A leucine on the target, the SR1 protein from Bacillota, lies where the heavy and light chains of an antibody Fv meet, with a phenylalanine and aspartates nearby. Every structure here is a computed model, and every binding outcome is a prediction drawn from those models rather than a measurement.

Target: MEANKKWLSIPMDTRKQLISNVFCSNCLDAVTIEDFIIVDHPSGVLLEGKCKDCGNKVARVVELEE

Starting design: VH: QVQLVQSGAEVKKPGSSVKVSCKASGYNFSDDNLHWVRQAPGQGLEWMGIIALAFGEIYYNQRFKGRVTITADESTSTAYMELSSLRSEDTAVYYCARLLFKRPERDYWGQGTLVTVSS VL: DIVMTQTPLSLSVTPGQPASISCRSSQSLVNSNGNSMTHWYLQKPGQSPQLLIYKGSNRLSGVPDRFSGSGSGTDFTLKISRVEAEDVGVYYCMQSVQSPYTFGQGTKLEIK

The predicted pose of the binder on its target:
Amino acid sequence: MEANKKWLSIPMDTRKQLISNVFCSNCLDAVTIEDFIIVDHPSGVLLEGKCKDCGNKVARVVELEE
Amino acid sequence: QVQLVQSGAEVKKPGSSVKVSCKASGYNFSDDNLHWVRQAPGQGLEWMGIIALAFGEIYYNQRFKGRVTITADESTSTAYMELSSLRSEDTAVYYCARLLFKRPERDYWGQGTLVTVSS
Amino acid sequence: DIVMTQTPLSLSVTPGQPASISCRSSQSLVNSNGNSMTHWYLQKPGQSPQLLIYKGSNRLSGVPDRFSGSGSGTDFTLKISRVEAEDVGVYYCMQSVQSPYTFGQGTKLEIK
Repeated sequence: MEANKKWLSIPMDTRKQLISNVFCSNCLDAVTIEDFIIVDHPSGVLLEGKCKDCGNKVARVVELEE
Repeated sequence: QVQLVQSGAEVKKPGSSVKVSCKASGYNFSDDNLHWVRQAPGQGLEWMGIIALAFGEIYYNQRFKGRVTITADESTSTAYMELSSLRSEDTAVYYCARLLFKRPERDYWGQGTLVTVSS
Repeated sequence: DIVMTQTPLSLSVTPGQPASISCRSSQSLVNSNGNSMTHWYLQKPGQSPQLLIYKGSNRLSGVPDRFSGSGSGTDFTLKISRVEAEDVGVYYCMQSVQSPYTFGQGTKLEIK
């Protein structure tokens, strides 16, 4: 709930870049995260979901200065 | 004008370690991943690991059982690969490489570093 | 680990004749987007490997159009329609669908 509000406060163009630039340890490359949830994180928010290319679990911390 | 320039050939004894350097120029060092790949004499290519500087991620081929350590110094645009507990079968040419299949024009390999392990 | 098996391991070709190299993987190299994550490298004598074909069939800019890649799933082929002297070296197929990345054993191409 609070994490989702933090996420949506990020401009849409930036959100699109963030979701398309997540590291996948299986593909060994930047991938798009799919089916992700937004979780609270001490530095901002955490995206948790699946790699679009291989389906493995991936995550990205998005740092926010609040 | 992209270059990956590796350190010179080394001769090592079994049980010791080797640290190979790979100095990058002609691109933003932190933007792309660097891989390490080796090739034993007369043999094929074996992937060893990756450092993804933009993400702060490092992954290793588990075949090496923790003997490989990959590091980087962003201030000098230099990556390092250290292989410990050397054996004779570790005799190989070691390459650093940009392996980028979403941006294949950026695929580029260093000149290789021969490491010879002999008693 | 995905095993990549090349055939033949060596071939000798008369200049101007075609060459064909096969690569077979132990499991599918197609990712969730339908892309074949199979690539072909050439290592010329005394040189580092060079990318020729990426994602199954895409020729890297500057690679002659006599080189072509094809295949699907687990079976891939590199073809050279007319072999030239500059084509000598060792050809490797490689997969990047999953960690660890793995290579075929190599195919040495020589001119008769």

Binder residues carry H: for heavy or L: for light, and target residues have no prefix. Numbering is sequential along each chain. Each trial is compared with the working design, the best so far, and is discarded unless it improves on it.

## Trial 1: L:V97Y

L:V97, in CDR-L3, only grazes N26 and C27. With tyrosine, predicted affinity is essentially unchanged. The ring merely brushes N26, suggesting a peripheral position.

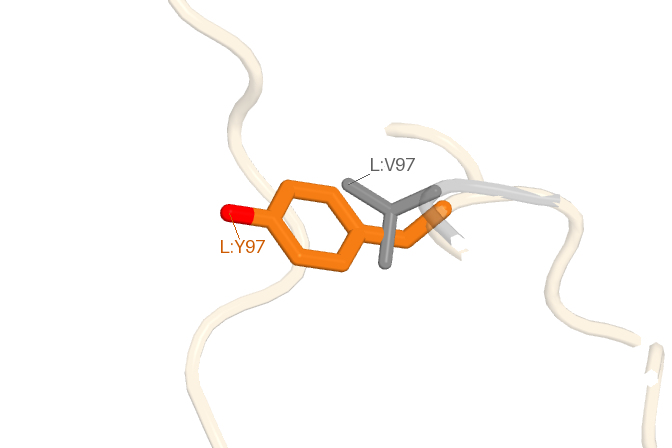
L:V97Y, with the old side chain gray and the new orange; target residues, blue in close-ups, are too distant to appear here. Dashes in these pictures mark polar contacts in a single prediction; the discussion ignores those that don't recur across predictions.

## Trial 2: L:N33L, L:S96W, L:Y101W

L:N33 rests on K52 and hydrogen-bonds to D53, while L:S96 skims C27. L:Y101 bonds to the C27 backbone and lies against L28. Predicted affinity decreases, and the model cannot place the variant reliably. Lost hydrogen bonds or added bulk could be responsible.

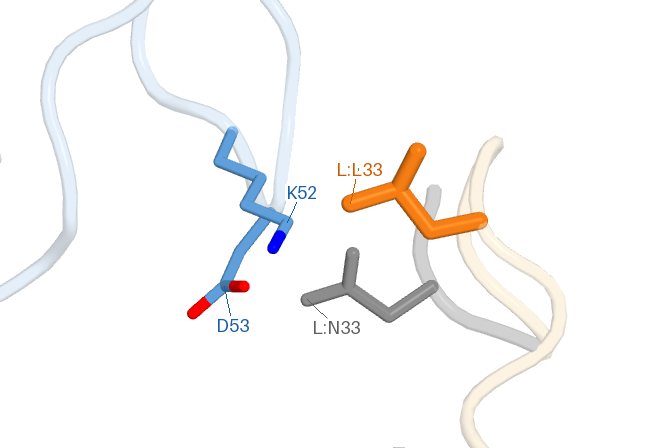
L:N33L overlaid on the earlier pose, with K52 and D53.

## Trial 3: H:E57R

H:E57, in CDR-H2, leans on F23. Arginine is computed to be unfavorable. The pose becomes uncertain, so contacts cannot tell us whether charge or length is at fault.

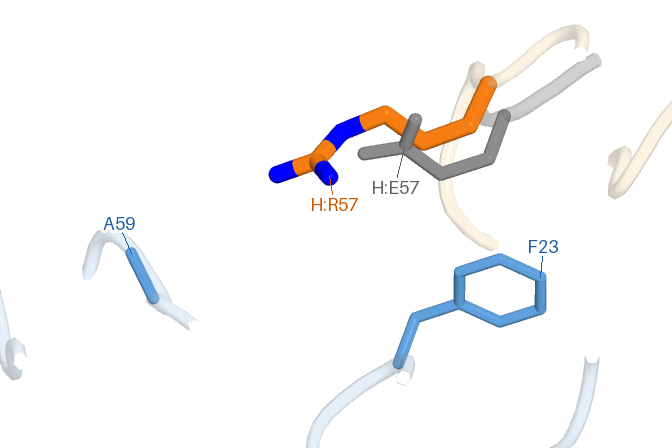
H:E57R with F23 and A59.

## Trial 4: H:I50L, H:F55T, L:S32I

H:I50 touches L28, H:F55 covers N21, V22, F23 and A30, and L:S32 hydrogen-bonds to the D53 backbone. By the model, this variant is far less likely to bind. No dependable pose emerges. Losing the broad aromatic surface is one plausible cause.

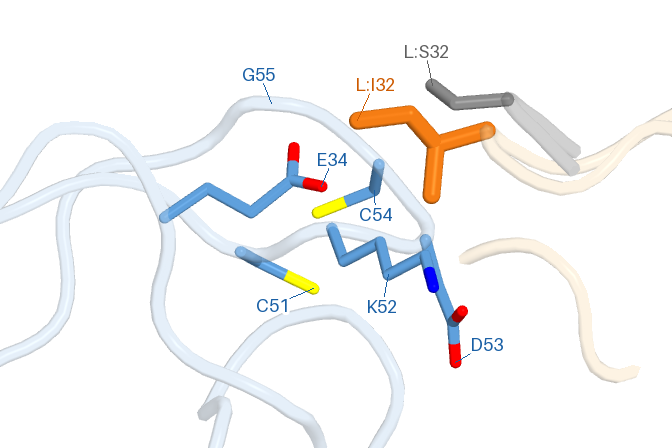
L:S32I overlaid on the earlier pose, near K52, D53 and C54.

## Trial 5: H:N33Q, H:E57L, L:N31R

H:N33 lightly touches F23, L28 and D29, H:E57 meets F23, and L:N31 grazes D53. Together the substitutions decrease predicted affinity. H:Q33 bonds to the L28 backbone, H:L57 stays on F23, and L:R31 reaches C27, D53 and C54. However, the backbone-to-backbone bond between L:S32 and D53 disappears, which may outweigh those gains.

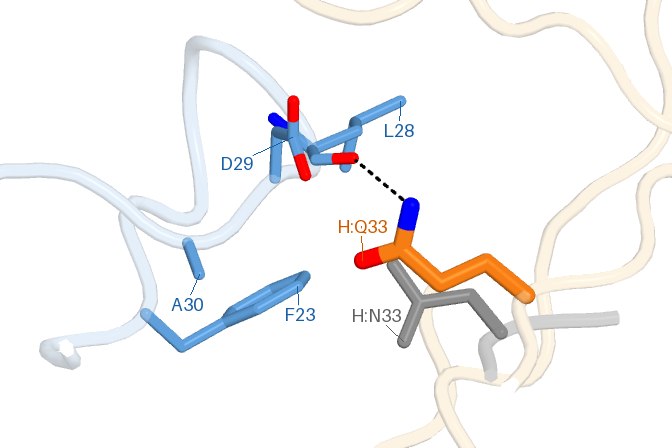
H:N33Q with F23, L28, D29 and A30.

## Trial 6: H:L100N

H:L100, in CDR-H3, has no lasting contact with the target. Predicted affinity increases, and H:L100N enters the working design. Asparagine makes no steady contact either, so the contacts leave the gain unexplained; an effect on loop shape is possible.

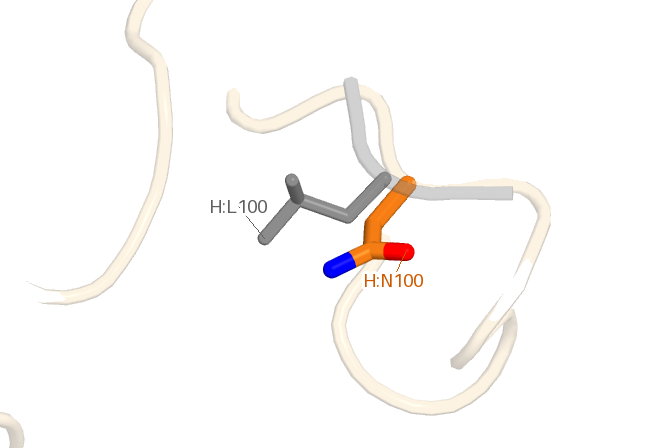
H:L100N, with no target residue near enough to draw.

## Trial 7: H:A52N, H:K102G, L:Q98N

H:A52 sits against F23, and L:Q98 skims N26. H:K102 forms a salt bridge with D29 and a hydrogen bond to the A30 backbone. The combination is computed to be highly unfavorable, leaving no trustworthy pose. Removing the lysine or crowding F23 could each contribute.

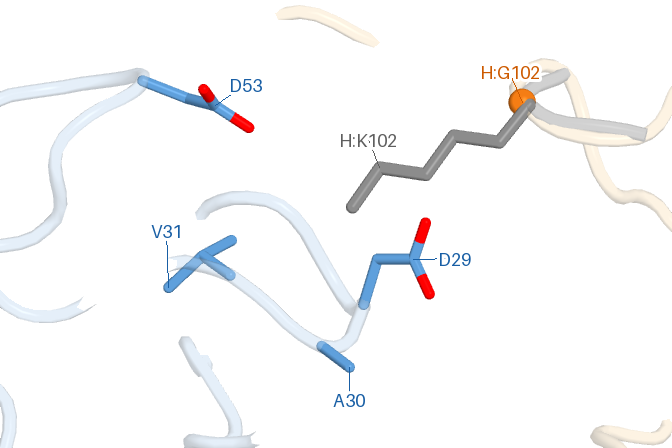
H:K102G overlaid on the earlier pose, with D29, A30, V31 and D53.

## Trial 8: H:N33I

H:N33, in CDR-H1, lies just within reach of F23, L28 and D29. Isoleucine makes binding less likely, by the model. Yet it presses on F23 and D29, and H:I50 gains contact with F23. A nonpolar group beside D29 may deprive that charge of water without offering a bond in return.

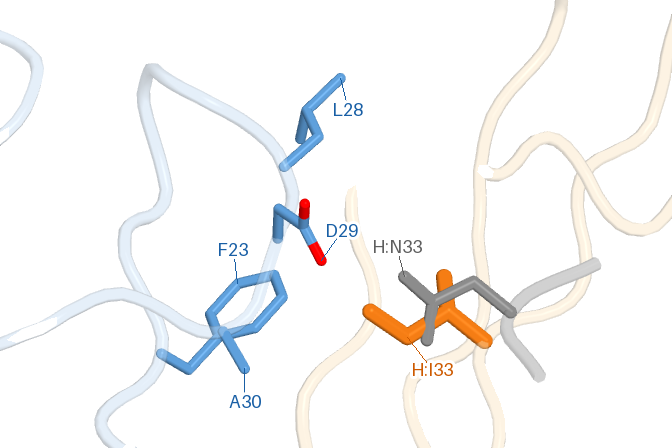
H:N33I with F23, L28, D29 and A30.

## Trial 9: L:Y101S

In CDR-L3, L:Y101 bonds to the C27 backbone and flanks L28. Predicted affinity decreases with serine. It appears too short to keep either contact, and a new bond from L:S32 to the K52 backbone does not compensate.

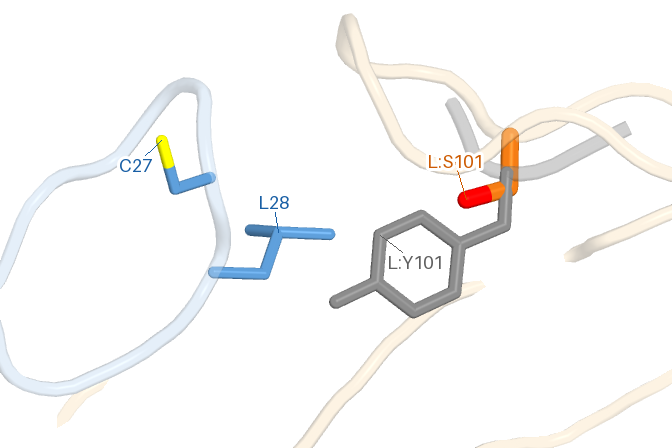
L:Y101S with C27 and L28.

## Trial 10: H:I50L, H:K102Y, L:S32W

H:I50 adjoins L28, H:K102 holds D29 and A30, and L:S32 bonds to the D53 backbone. A large decrease in predicted affinity follows, and the pose is unresolved. Tyrosine cannot form the salt bridge, though the other substitutions may share the blame.

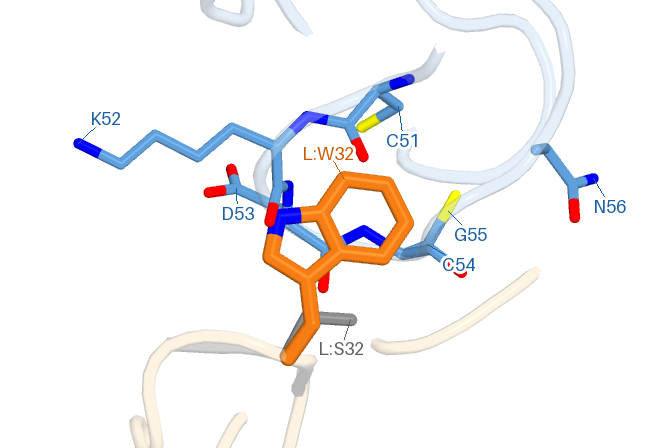
L:S32W overlaid on the earlier pose, near K52, D53 and C54.

## Trial 11: L:S32N

L:S32, in CDR-L1, bonds to the D53 backbone through both its own backbone and its hydroxyl. Asparagine is computed to be favorable and joins the working design. It gives up the side-chain bond but keeps the backbone one, and touches C54 as well as D53. A slightly larger polar group probably fits this target loop more closely.

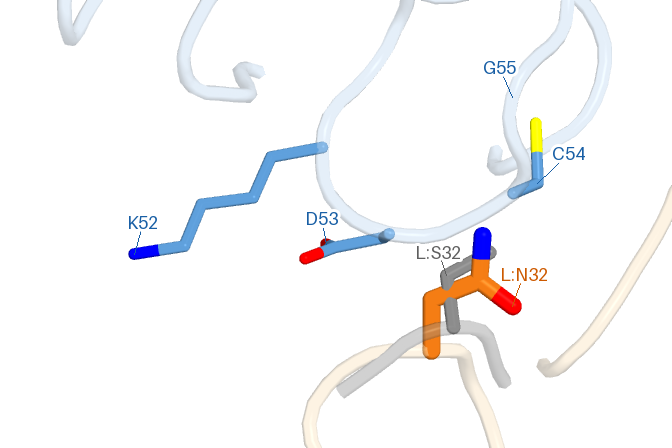
L:S32N with K52, D53, C54 and G55.

## Trial 12: H:E57A, H:K102I, L:N31T

H:E57 contacts F23, H:K102 engages D29 and A30, and L:N31 brushes D53. The model finds binding much less likely and settles on no reliable pose. Losing the positive charge is again a suspect, although this trial does not isolate it.

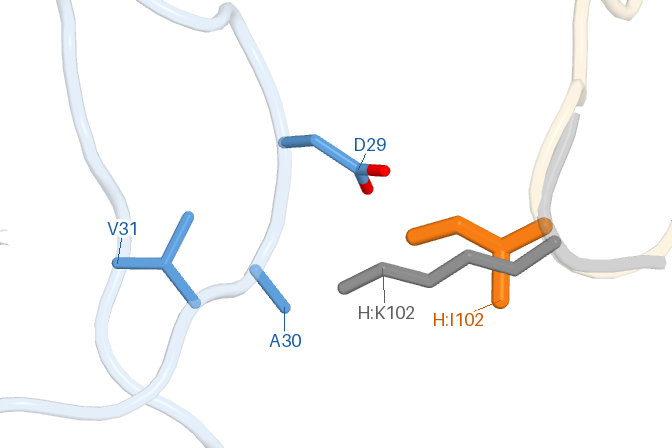
H:K102I overlaid on the earlier pose, with D29, A30 and V31.

## Trial 13: H:A54F

H:A54, in CDR-H2, makes no persistent target contact. Predicted affinity stays about level. Phenylalanine only skims N21 and R60, presumably burying too little surface to matter.

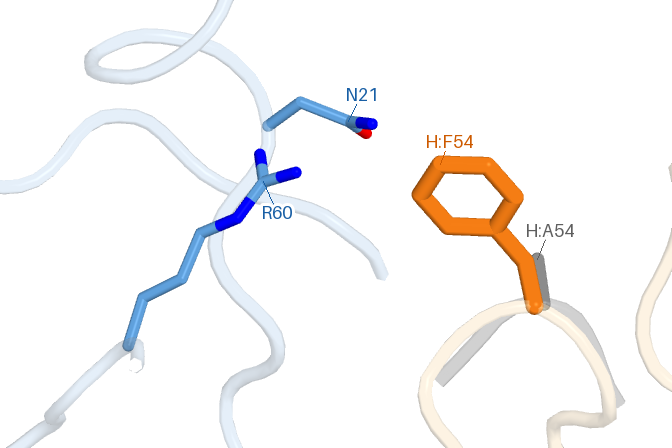
H:A54F with N21 and R60.

## Trial 14: H:I50D

H:I50, in CDR-H2, forms part of the nonpolar wall around L28. Aspartate sharply decreases predicted affinity. The pose is uncertain, but burying a charge against leucine is a likely penalty.

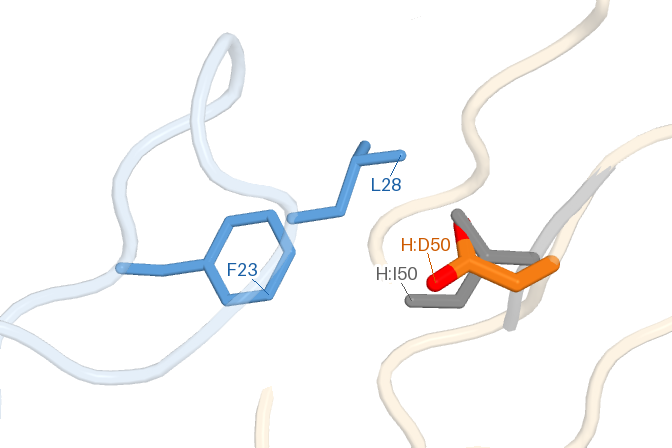
H:I50D overlaid on the earlier pose, with F23 and L28.

## Trial 15: H:K102G

This time H:K102, the CDR-H3 partner of D29 and the A30 backbone, changes alone. Glycine is computed to be strongly unfavorable. Both interactions vanish, and the loop may also loosen. This substitution could by itself account for trial 7, and it supports suspicion of the lysine's loss in trials 10 and 12.

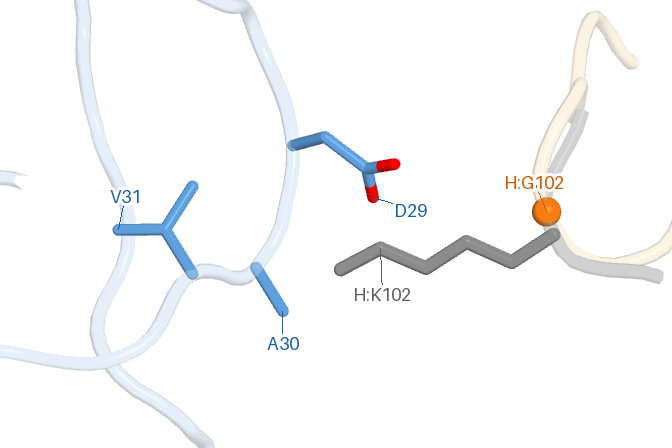
H:K102G with D29, A30 and V31.

## Trial 16: L:Y101K

L:Y101 offers its ring to L28 and its hydroxyl to the C27 backbone. With lysine, the design is far less likely to bind, by the model. Contact with L28 survives, but the C27 bond and the salt bridge from H:K102 to D29 are lost. That wider disturbance may explain why lysine costs more than serine did.

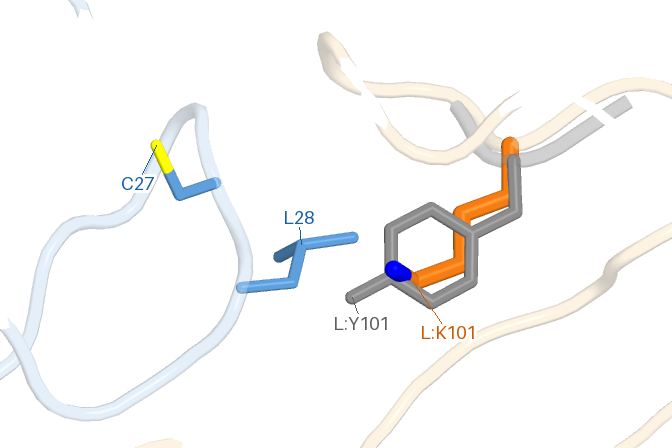
L:Y101K with C27 and L28.

## Trial 17: H:F55I

H:F55, in CDR-H2, spans N21, V22, F23 and A30. Predicted affinity decreases. Isoleucine retains only F23, and H:E57 loses its own F23 contact, although H:K102 now rests against D29. This patch seems to need the breadth of a ring, beyond simple hydrophobicity.

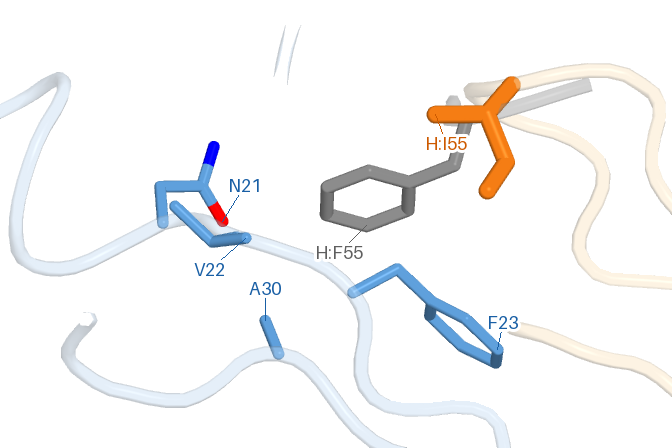
H:F55I with N21, V22, F23 and A30.

## Trial 18: H:Y59L, H:R103S, L:S99N

H:Y59 lies on F23, S25 and L28, while H:R103 has no steady target partner. L:S99 touches N26 and L28 and pairs its backbone with that of N26. Predicted affinity increases, and the working design takes all three substitutions.

L:N99 keeps those contacts and adds hydrogen bonds to the S25 backbone and, through its own backbone, to the N26 side chain. H:L59 retains F23 and S25, H:I50 gains F23, and H:S103 remains unengaged. Richer hydrogen bonding is a plausible reason, but no single substitution can be credited.

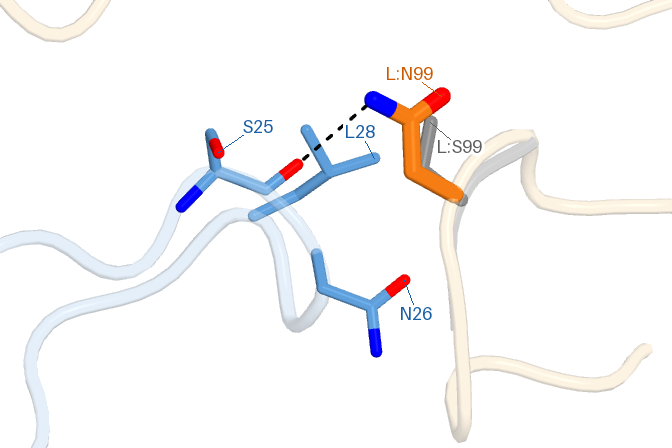
L:S99N with S25, N26 and L28.

## What the target wants

The best design overall carries H:Y59L, H:L100N, H:R103S, L:S32N and L:S99N. Its predicted affinity is far above that of the start, and its interface is modelled with confidence.

Final design: VH: QVQLVQSGAEVKKPGSSVKVSCKASGYNFSDDNLHWVRQAPGQGLEWMGIIALAFGEILYNQRFKGRVTITADESTSTAYMELSSLRSEDTAVYYCARLNFKSPERDYWGQGTLVTVSS VL: DIVMTQTPLSLSVTPGQPASISCRSSQSLVNNNGNSMTHWYLQKPGQSPQLLIYKGSNRLSGVPDRFSGSGSGTDFTLKISRVEAEDVGVYYCMQSVQNPYTFGQGTKLEIK

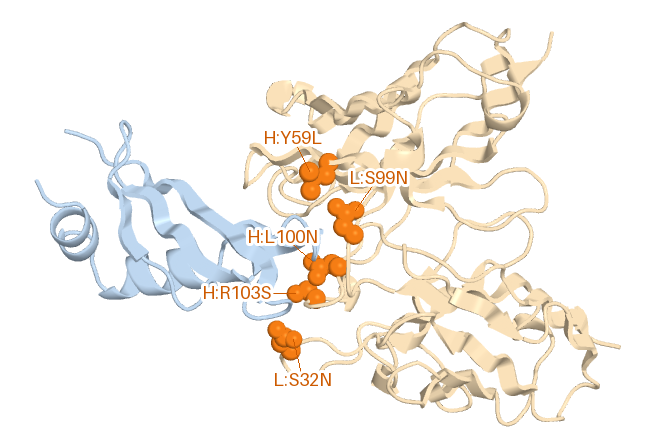
The final complex, target pale blue and binder pale orange, with side chains that differ from the start as orange spheres.

The predictions favor a largely nonpolar cradle for F23 and L28, built from framework residue H:W47 with H:I50, H:A52 and H:L59. They prefer a broad ring at H:F55 and a ring with a hydroxyl at L:Y101. H:E57 also borders F23, and no variant replacing it does better.

Around that core, they favor the long, positive H:K102 for D29 and the A30 backbone, and modest polar residues against the target's loops: L:N32 and L:N33 by D53 and, on less direct evidence, L:N99 by S25 and N26. H:N100 is favored without steady target contact.

The model argues against putting new charges beside L28, shrinking H:F55 or L:Y101, replacing H:K102, or placing isoleucine at H:N33. Added contacts alone do not ensure higher predicted affinity, and the favored designs all preserve the backbone pairing with N26 and D53.